The target is a bifunctional inhibitor/plant lipid transfer protein/seed storage helical domain-containing protein from Fabeae: MKNLSMILTFLVLFLLSMEKVHGFDCGAAETSLLSCKPFLIGQDNKPPTSCCLGVRFIESSAPTVEERRAACECLKRLANQISNFRDDLAASLPELCGVHLGYTISRHMDCNNIP

The starting design is a 63-residue minibinder: DEALKELEEILFEASWEIYLPKFEERYNEKLSEEEIQQLRKPYRPQFDAKAREVRAALAAAQQ

The two are predicted to dock like this:
């Protein structure tokens, strides 16, 4: 017996949720931002191109306010895990990469008050 | 089970083909092959997480 009915139902559910196909995932975000670390701890004077691509990935992955809050909480947790993290450098990162996140990246950001 | 896995691969490729040009348009940037691979790498686990949510919704709907 084939599971054709299950496959069709899966396809229908997937298609109905296509607007949310890019849900935010913190593990993917951490991977995409690995190259930002030398900049964020002050060892480099500007973020590399690969870091800025990761920042764009983060913005593109959080189109809804709920996903932006999840991204905010993820970035706050990641920032708190980095030794010698510089809040001032992190605050400048989106502008340096030409990205508008709608919140300031820091170890102390309030993720409940983002737009 | 094997058919569902094949469908997920088809859907991944279709979603990627939609995502990449939208990404390039949004950021006014033509990505190099290396940058495309760098973007695709985190995109895959993000897609997989969404597919798991859909599978969970399917299972709940069948109870």
């Amino acid at each position: 017996m084939k599971n054709l009915s299950m496959i069709l139902t899966f396809l229908v559910l997937f298609l109905l949720s296509m607007e949310k196909v890019h849900g935010f995932d913190c593990g993917a975000a951490e991977t995409s931002l690995l190259s930002c670390k030398p900049f964020l701890i002050g060892q480099d004077n500007k973020p590399p191109t690969s870091c800025c691509l990761g920042v764009r990935f983060i913005e593109s992955s959080a189109p809804t306010v709920e996903e932006r809050r999840a991204a905010c909480e993820c970035l706050k947790r990641l920032a708190n895990q980095i030794s010698n993290f510089r809040d001032d450098l992190a605050a400048s990162l989106p502008e340096l990469c030409g990205v508008h996140l709608g919140y300031t990246i820091s170890r102390h950001m309030d993720c409940n008050n983002i737009p | 089970d094997e058919a569902l896995k094949e469908l997920e691969e088809i859907l991944f490729e279709a979603s990627w083909e939609i995502y990449l040009p939208k990404f390039e348009e949004r950021y006014n940037e033509k990505l190099s092959e290396e940058e495309i691979q760098q973007l695709r790498k985190p995109y895959r686990p993000q897609f997989d997480a969404k597919a798991r949510e859909v599978r969970a919704a399917l299972a709940a709907a069948q109870q």

The binder's two helices cover a long site. One part is a hydrophobic stretch around target Phe10, Leu11 and Phe14. The other centres on target Ala28, Leu53 and Phe57, bordered by Arg56, Glu59 and Ser60.

All structures and shifts in binding here come from computation, not from experiment. Each mutant makes replacements in the best design so far, and these carry forward only if it scores above that design.

What does p.Leu11Lys/p.Gln38Thr do to the starting design? Binder Leu11 rests against target Leu11 and Phe14, while binder Gln38 touches target Leu53 and hydrogen-bonds to the Ser50 backbone. The mutant scores far below the start, and no reliable complex emerges. Burying a charge among hydrophobic side chains is a likely cost, but the two replacements cannot be separated.

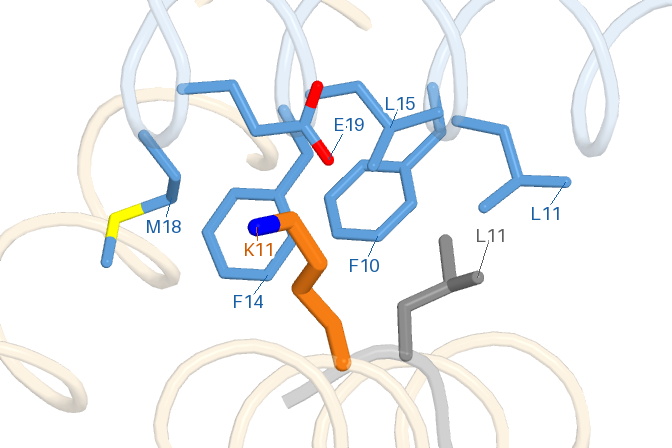
Binder p.Leu11Lys near target Leu11 and Phe14, with the old side chain gray, the new one orange and target residues blue. Throughout, dashed lines are the polar contacts of just the one model drawn; only those that persist from model to model count as bonds in the text.

How does p.Val54Ile fare? Binder Val54, in the second helix, sits among target Phe10, Leu13 and Phe14. The prediction puts this mutant about level with the start. Isoleucine meets the same residues, so its extra carbon seems to add little.

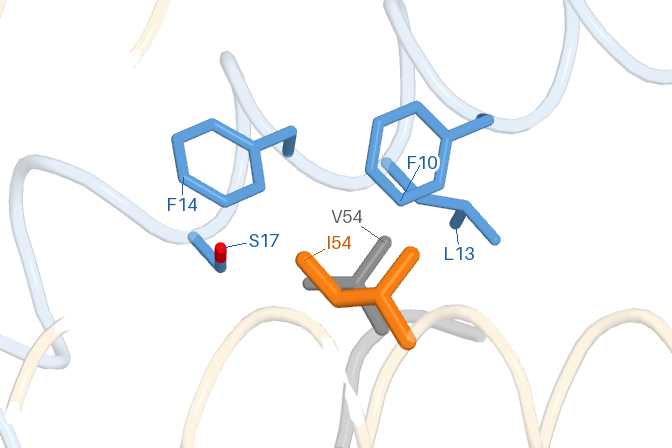
Binder p.Val54Ile with target Phe10, Leu13 and Phe14.

What about p.Tyr19Asp/p.Val54Thr? Binder Tyr19, in the first helix, hydrogen-bonds to target Ser60, and binder Val54 lies on the hydrophobic stretch. This pair comes out far behind in the prediction. The binder cannot be placed with confidence, leaving no contacts to show which replacement is responsible.

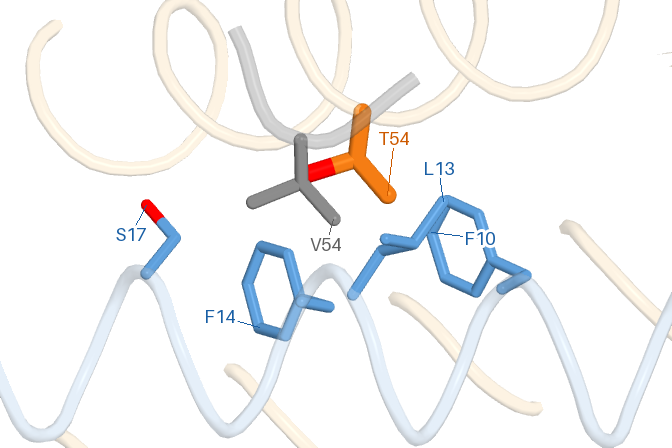
Binder p.Val54Thr with target Phe10, Leu13 and Phe14.

And p.Val54Thr alone? The valine facing target Phe10, Leu13 and Phe14 gives way to a similar shape bearing a hydroxyl. The mutant scores above the start and becomes the best design so far. Binder Thr54 now meets target Phe14, Ser17 and Met18, while binder Leu11 gains target Leu15 and binder Arg55 gains target Phe14. The benefit may come from this altered seating. The result also points to p.Tyr19Asp as the harmful half of the previous pair.

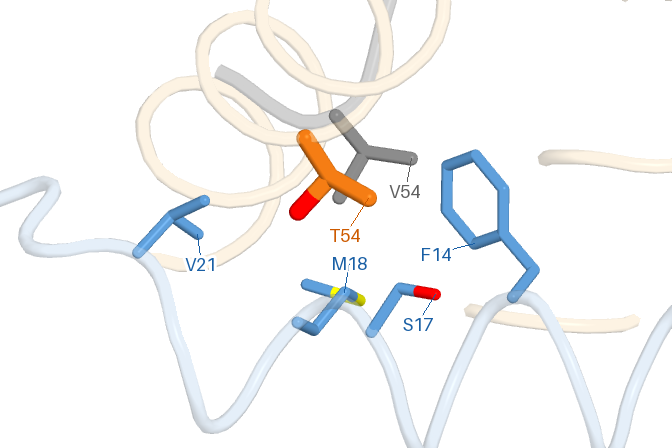
Binder p.Val54Thr near target Phe14, Ser17 and Met18, with the old binder overlaid on the new pose.

What follows from p.Phe23Met/p.Ala51Trp? Binder Phe23 lies across target Leu53, Arg56 and Ser60, and binder Ala51 touches target Phe14. By the score, the mutant is far inferior to the Thr54 design. No dependable pose is found. Losing a flat ring and forcing tryptophan into an alanine's space could each disrupt the fit.

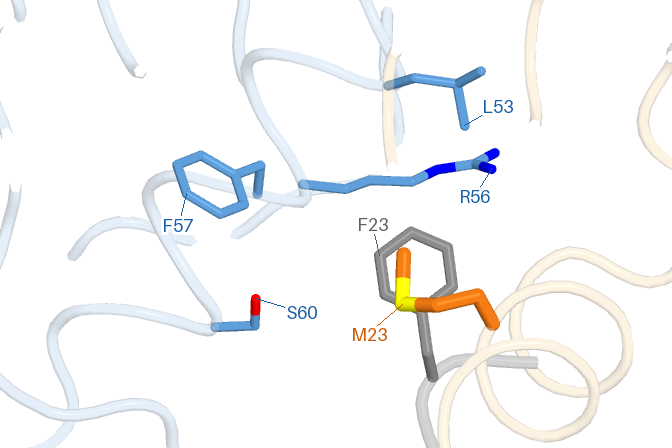
Binder p.Phe23Met with target Leu53, Arg56 and Ser60.

Where does p.Lys50Met land? In the current model, binder Lys50 touches target Met18 and Val21 and forms a salt bridge with Glu67. The mutant scores below the best design so far. Methionine settles against target Phe14 and Ser17, and several other contacts rearrange. Being uncharged, it cannot keep the salt bridge, which plausibly explains the drop.

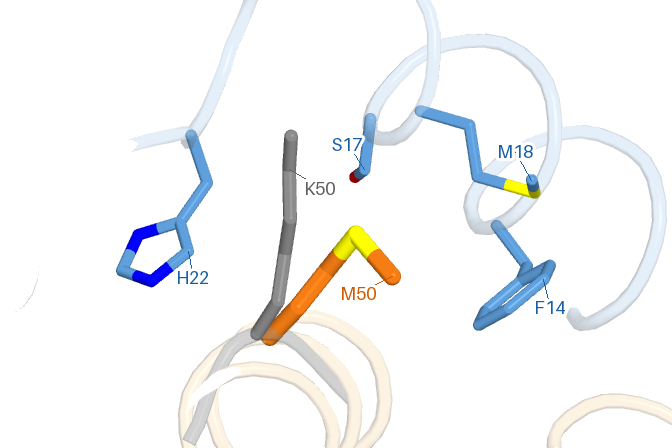
Binder p.Lys50Met near target Phe14, Ser17 and Met18, with the old binder overlaid on the new pose.

What happens with p.Gln46Lys? Binder Gln46 hydrogen-bonds to the backbone of target Gly23 and Asp25 and touches Phe24 and Phe57. In the prediction, this mutant comes out far behind. Lysine bonds to the backbone of target Val21, His22 and Gly23, but the pose shifts and binder Gln38 loses its hold on target Ser50. The new local bonds apparently do not repay the disturbance elsewhere.

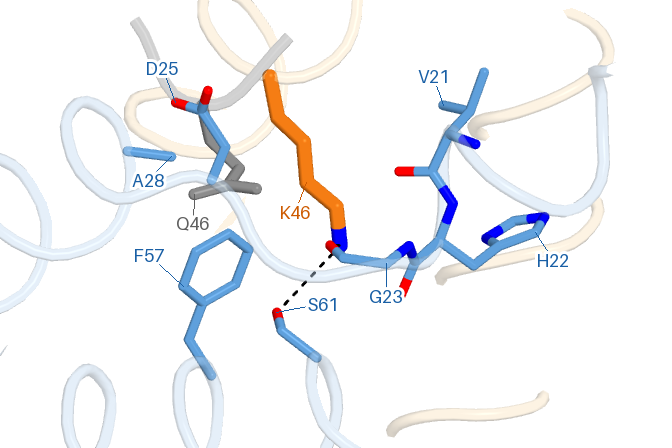
Binder p.Gln46Lys with target Val21, His22, Gly23 and Asp25.

How does p.Arg26Val compare? Binder Arg26, late in the first helix, forms a salt bridge with target Glu59. The mutant scores far below the best design so far and yields no trustworthy complex. Valine lacks the charge and reach for that pairing and is less suited to helices, and both may matter.

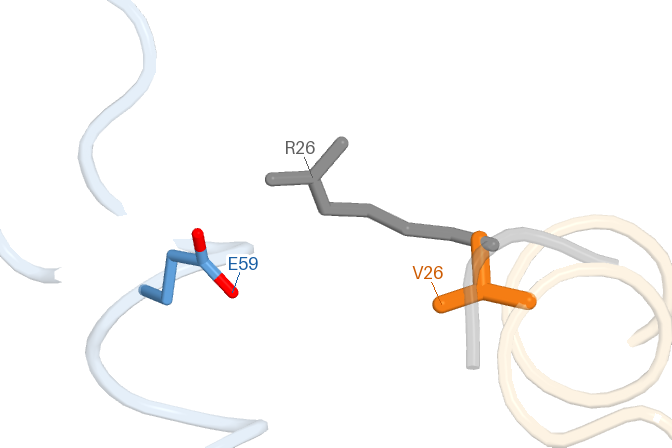
Binder p.Arg26Val near target Glu59, with the mutant overlaid on the earlier pose.

What comes of p.Pro45Ile? Binder Pro45 sits in the second helix against target Ala28. This mutant comes out ahead in the prediction, so Ile45 joins Thr54 in the binder. Isoleucine keeps target Ala28 and also reaches Thr31, while binder Leu4 and Glu8 regain target Phe10. The larger side chain probably covers more surface, and removing a proline may steady the helix.

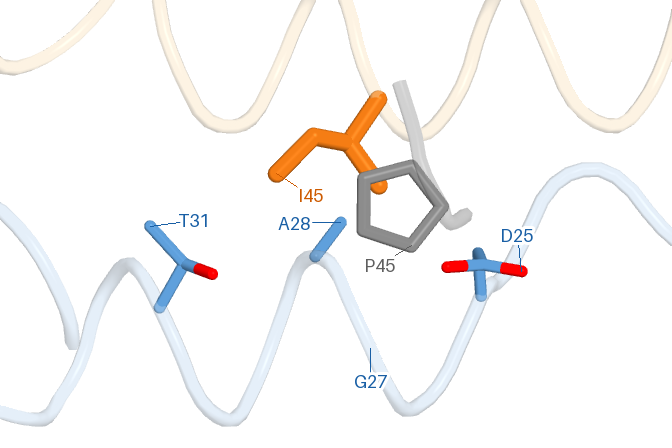
Binder p.Pro45Ile with target Ala28 and Thr31.

What is the effect of p.Glu35Arg? Binder Glu35, early in the second helix, leans on target Leu53. The mutant is far inferior by the score, and its placement is uncertain. Reversing the charge near target Arg56 may introduce repulsion.

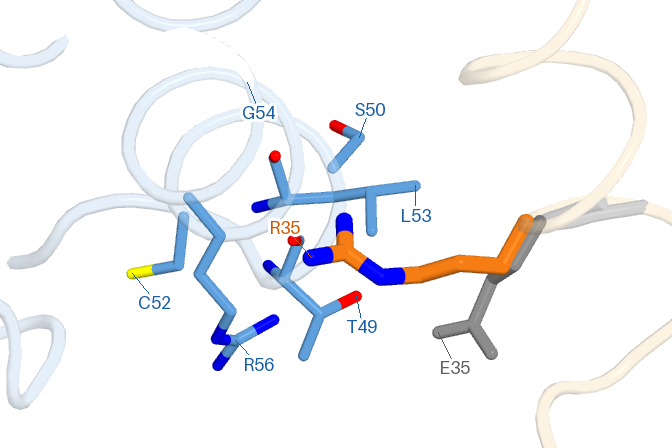
Binder p.Glu35Arg near target Leu53 and Arg56, with the mutant overlaid on the earlier pose.

How does p.Lys50Met fare with binder Ile45 in place? Binder Lys50 now touches target Phe14 and has no salt bridge. The mutant scores about the same as the best design so far and is not kept. Methionine contacts target Phe14, Ser17 and Met18. With no charge pair left to lose, the same replacement seems to cost less than it does in the earlier design.

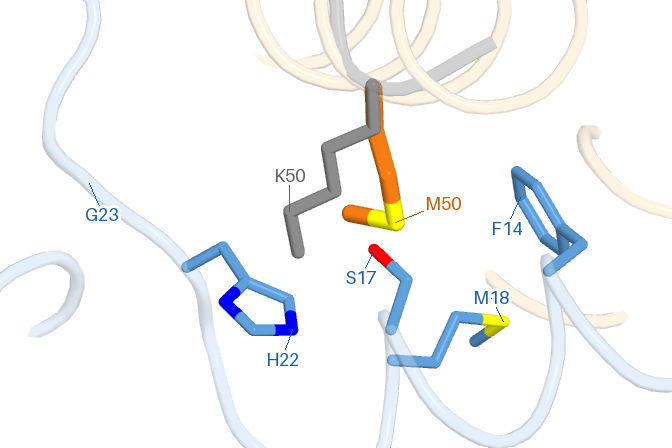
Binder p.Lys50Met with target Phe14, Ser17 and Met18.

What does p.Leu11Val bring? Binder Leu11 nestles against target Leu11 and Phe14. The mutant comes out neither clearly ahead nor behind in the prediction. Valine keeps target Phe14 and trades target Leu11 for Leu13, suggesting that this patch accepts more than one hydrophobic shape.

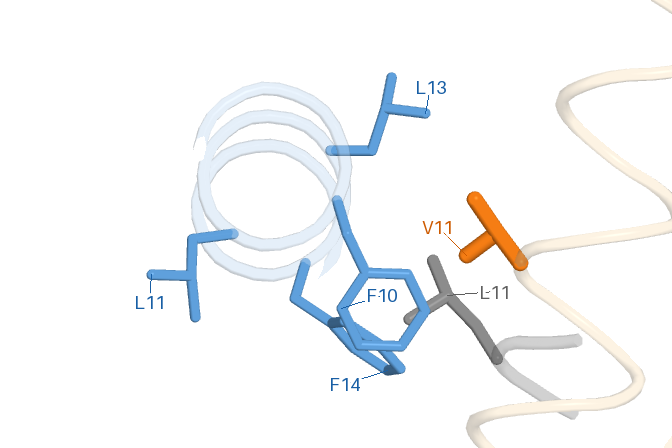
Binder p.Leu11Val with target Leu11, Leu13 and Phe14.

What about p.Asp1Asn/p.Tyr19Lys? Binder Asp1 only grazes target Met6, and binder Tyr19 hydrogen-bonds to target Ser60. The mutant is superior by the score, and both replacements carry forward. Binder Asn1 rests on target Met6, binder Lys19 has no lasting contact, and binder Arg26 and Tyr27 close onto target Ser60. Neither replacement can take the credit alone. The tyrosine's bond appears dispensable, so the earlier trouble with aspartate there may reflect its negative charge or its poor fit in a helix.

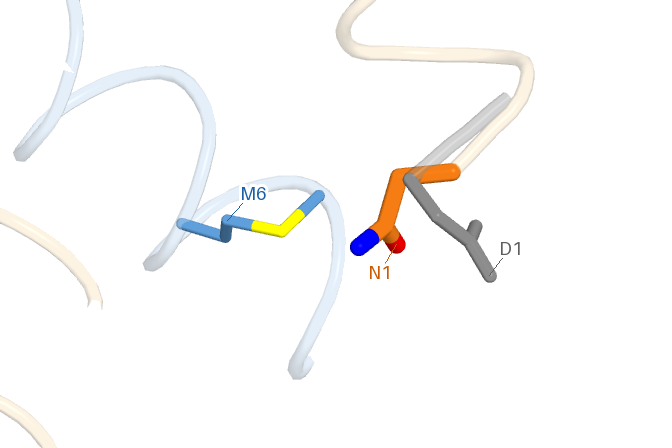
Binder p.Asp1Asn beside target Met6.

Where does p.Ala3Gly/p.Leu31Ile stand? Binder Ala3 just brushes target Ile7, while binder Leu31, in the loop between the helices, lies against target Leu53. The pair scores far below the new best design so far. Glycine makes no stable contact, and isoleucine scarcely reaches target Leu53. A floppier first helix, looser packing at the loop, or both could be responsible.

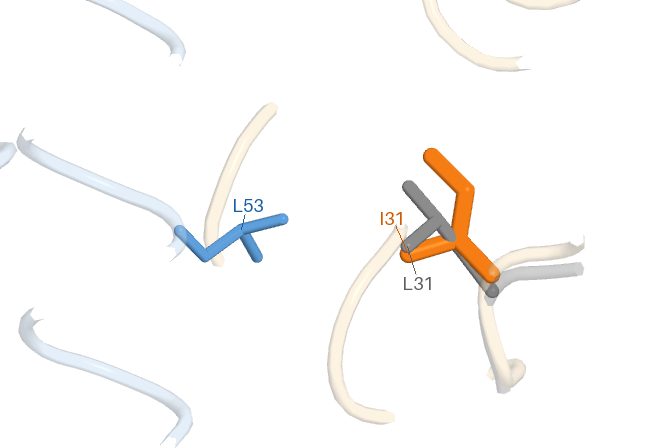
Binder p.Leu31Ile beside target Leu53.

What does p.Leu39Phe do? Binder Leu39, in the second helix, meets target Phe57. The prediction leaves this mutant far behind. The new ring still touches target Phe57, while binder Pro42 gains target Thr31 and binder Gln46 loses target Ala28. These small differences do not explain so large a drop.

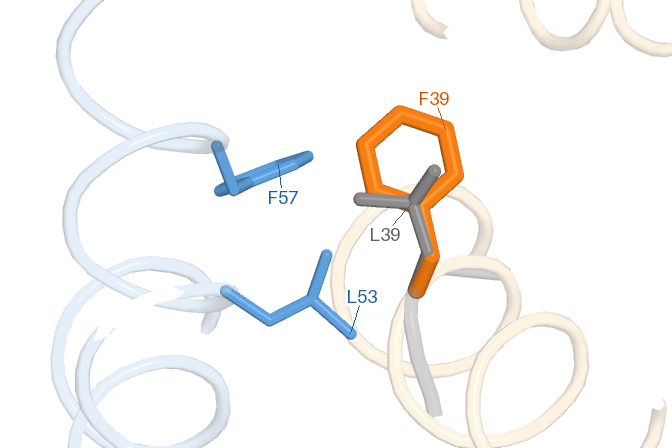
Binder p.Leu39Phe with target Leu53 and Phe57.

How does p.Phe23Glu/p.Ala49Pro turn out? Binder Phe23 covers target Leu53 and Arg56, and binder Ala49 is in faint contact with target Asp25. By the score, the mutant is far inferior, and it has no convincing pose. Glutamate puts a charge against a hydrophobic surface and proline may kink the second helix, so either could be to blame.

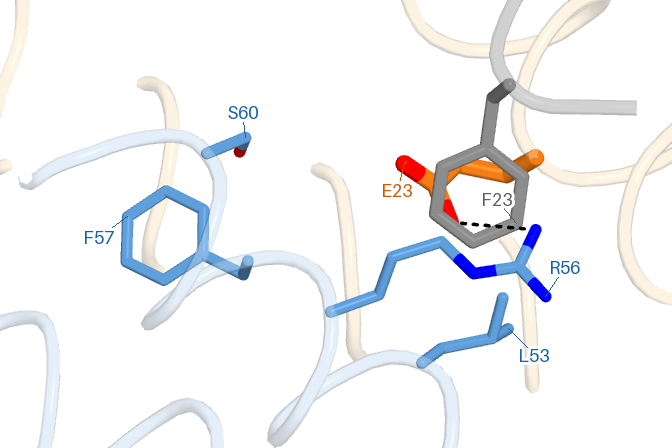
Binder p.Phe23Glu with target Leu53, Arg56 and Phe57.

What results from p.Glu35Gln/p.Gln62Tyr? Binder Glu35 touches target Leu53, and binder Gln62, near the chain's end, hardly meets target Met6. The mutant scores below the best design so far. Binder Gln35 keeps target Leu53, and binder Tyr62 lies on target Met6 and Thr9 with hydrogen bonds to Ser5 and Thr9. Binder Lys19 also bonds to target Ser60 and Ser61. These gains may be outweighed by the missing negative charge or by lost contacts, including that of binder Asn1 with target Met6.

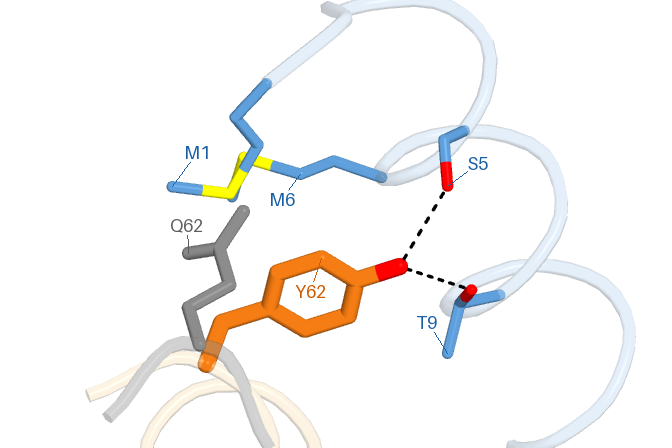
Binder p.Gln62Tyr with target Ser5, Met6 and Thr9.

And p.Glu35Ser/p.Phe47Met? Binder Glu35 rests on target Leu53, and binder Phe47 on target Phe14. This pair comes out far behind in the prediction, without a reliable complex. Serine gives up length and charge, and methionine gives up ring-to-ring contact, so both parts of the site may suffer.

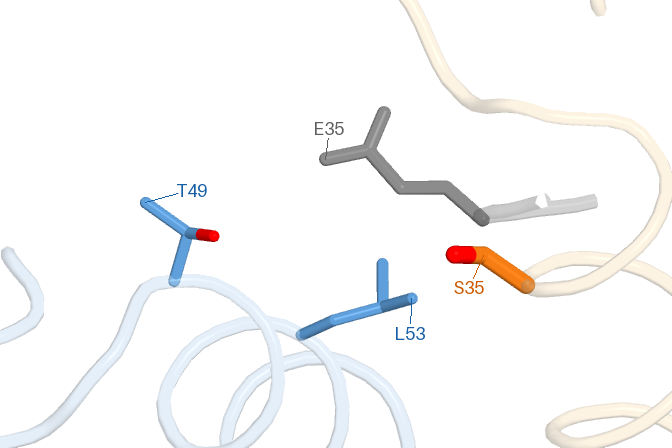
Binder p.Glu35Ser near target Thr49 and Leu53, with the mutant overlaid on the earlier pose.

What happens with p.Ile45Tyr/p.Lys50Gln? Binder Ile45 covers target Gly27, Ala28 and Thr31, while binder Lys50 touches target Phe14 and hydrogen-bonds to the Ser17 backbone. The mutant scores about level and is set aside. Tyrosine covers the same residues, and glutamine still touches target Phe14 and bonds to Ser17, so each seems to fill its predecessor's role.

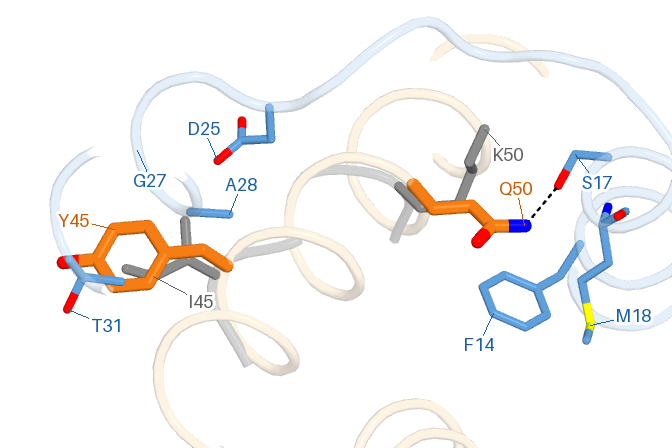
Binder p.Ile45Tyr/p.Lys50Gln with target Phe14, Ser17, Gly27, Ala28 and Thr31.

The best design overall carries p.Asp1Asn/p.Tyr19Lys/p.Pro45Ile/p.Val54Thr, scores far above the start and has a confidently predicted interface: NEALKELEEILFEASWEIKLPKFEERYNEKLSEEEIQQLRKPYRIQFDAKARETRAALAAAQQ

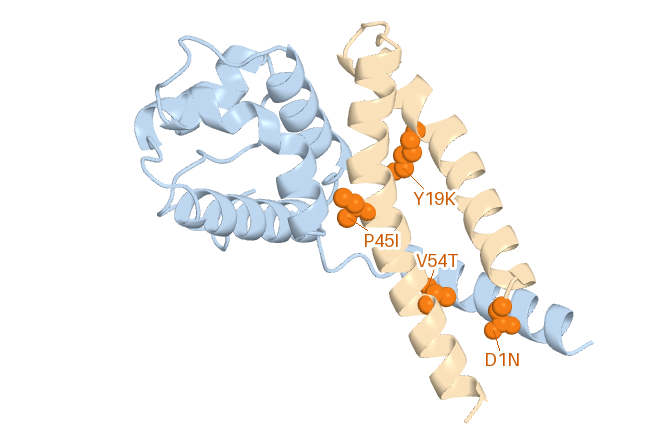
The final complex, with the target pale blue, the binder pale orange and side chains that differ from the start as orange spheres.

What, then, does this target want from a binder? The predictions favor hydrophobic cover on both parts of the site. Binder Leu4, Leu7, Leu11, Phe47 and Leu58 line the stretch around target Phe10 and Phe14, while binder Phe23, Leu31, Leu39 and Pro42 cover target Leu53 and Phe57. At the polar rim, binder Arg26 and Tyr27 engage target Glu59, binder Glu29 pairs with target Arg56, and binder Gln38 holds the backbone of target Ser50.

Within the binder, the predictions favor threonine over valine at 54 and isoleucine over proline at 45, where tyrosine also serves alongside Gln50. Asn1 and Lys19 are favored as a pair. Position 11 accepts leucine or valine, and position 50 seems tolerant when its lysine has no salt bridge.

The predictions argue against valine for binder Arg26, arginine for Glu35, phenylalanine for Leu39, lysine for Gln46 and aspartate at 19. With less certainty, because the evidence comes from paired replacements, they also favor keeping binder Phe23, Leu31 and Phe47, keeping charges out of the hydrophobic contacts, and adding no glycine or proline to the helices.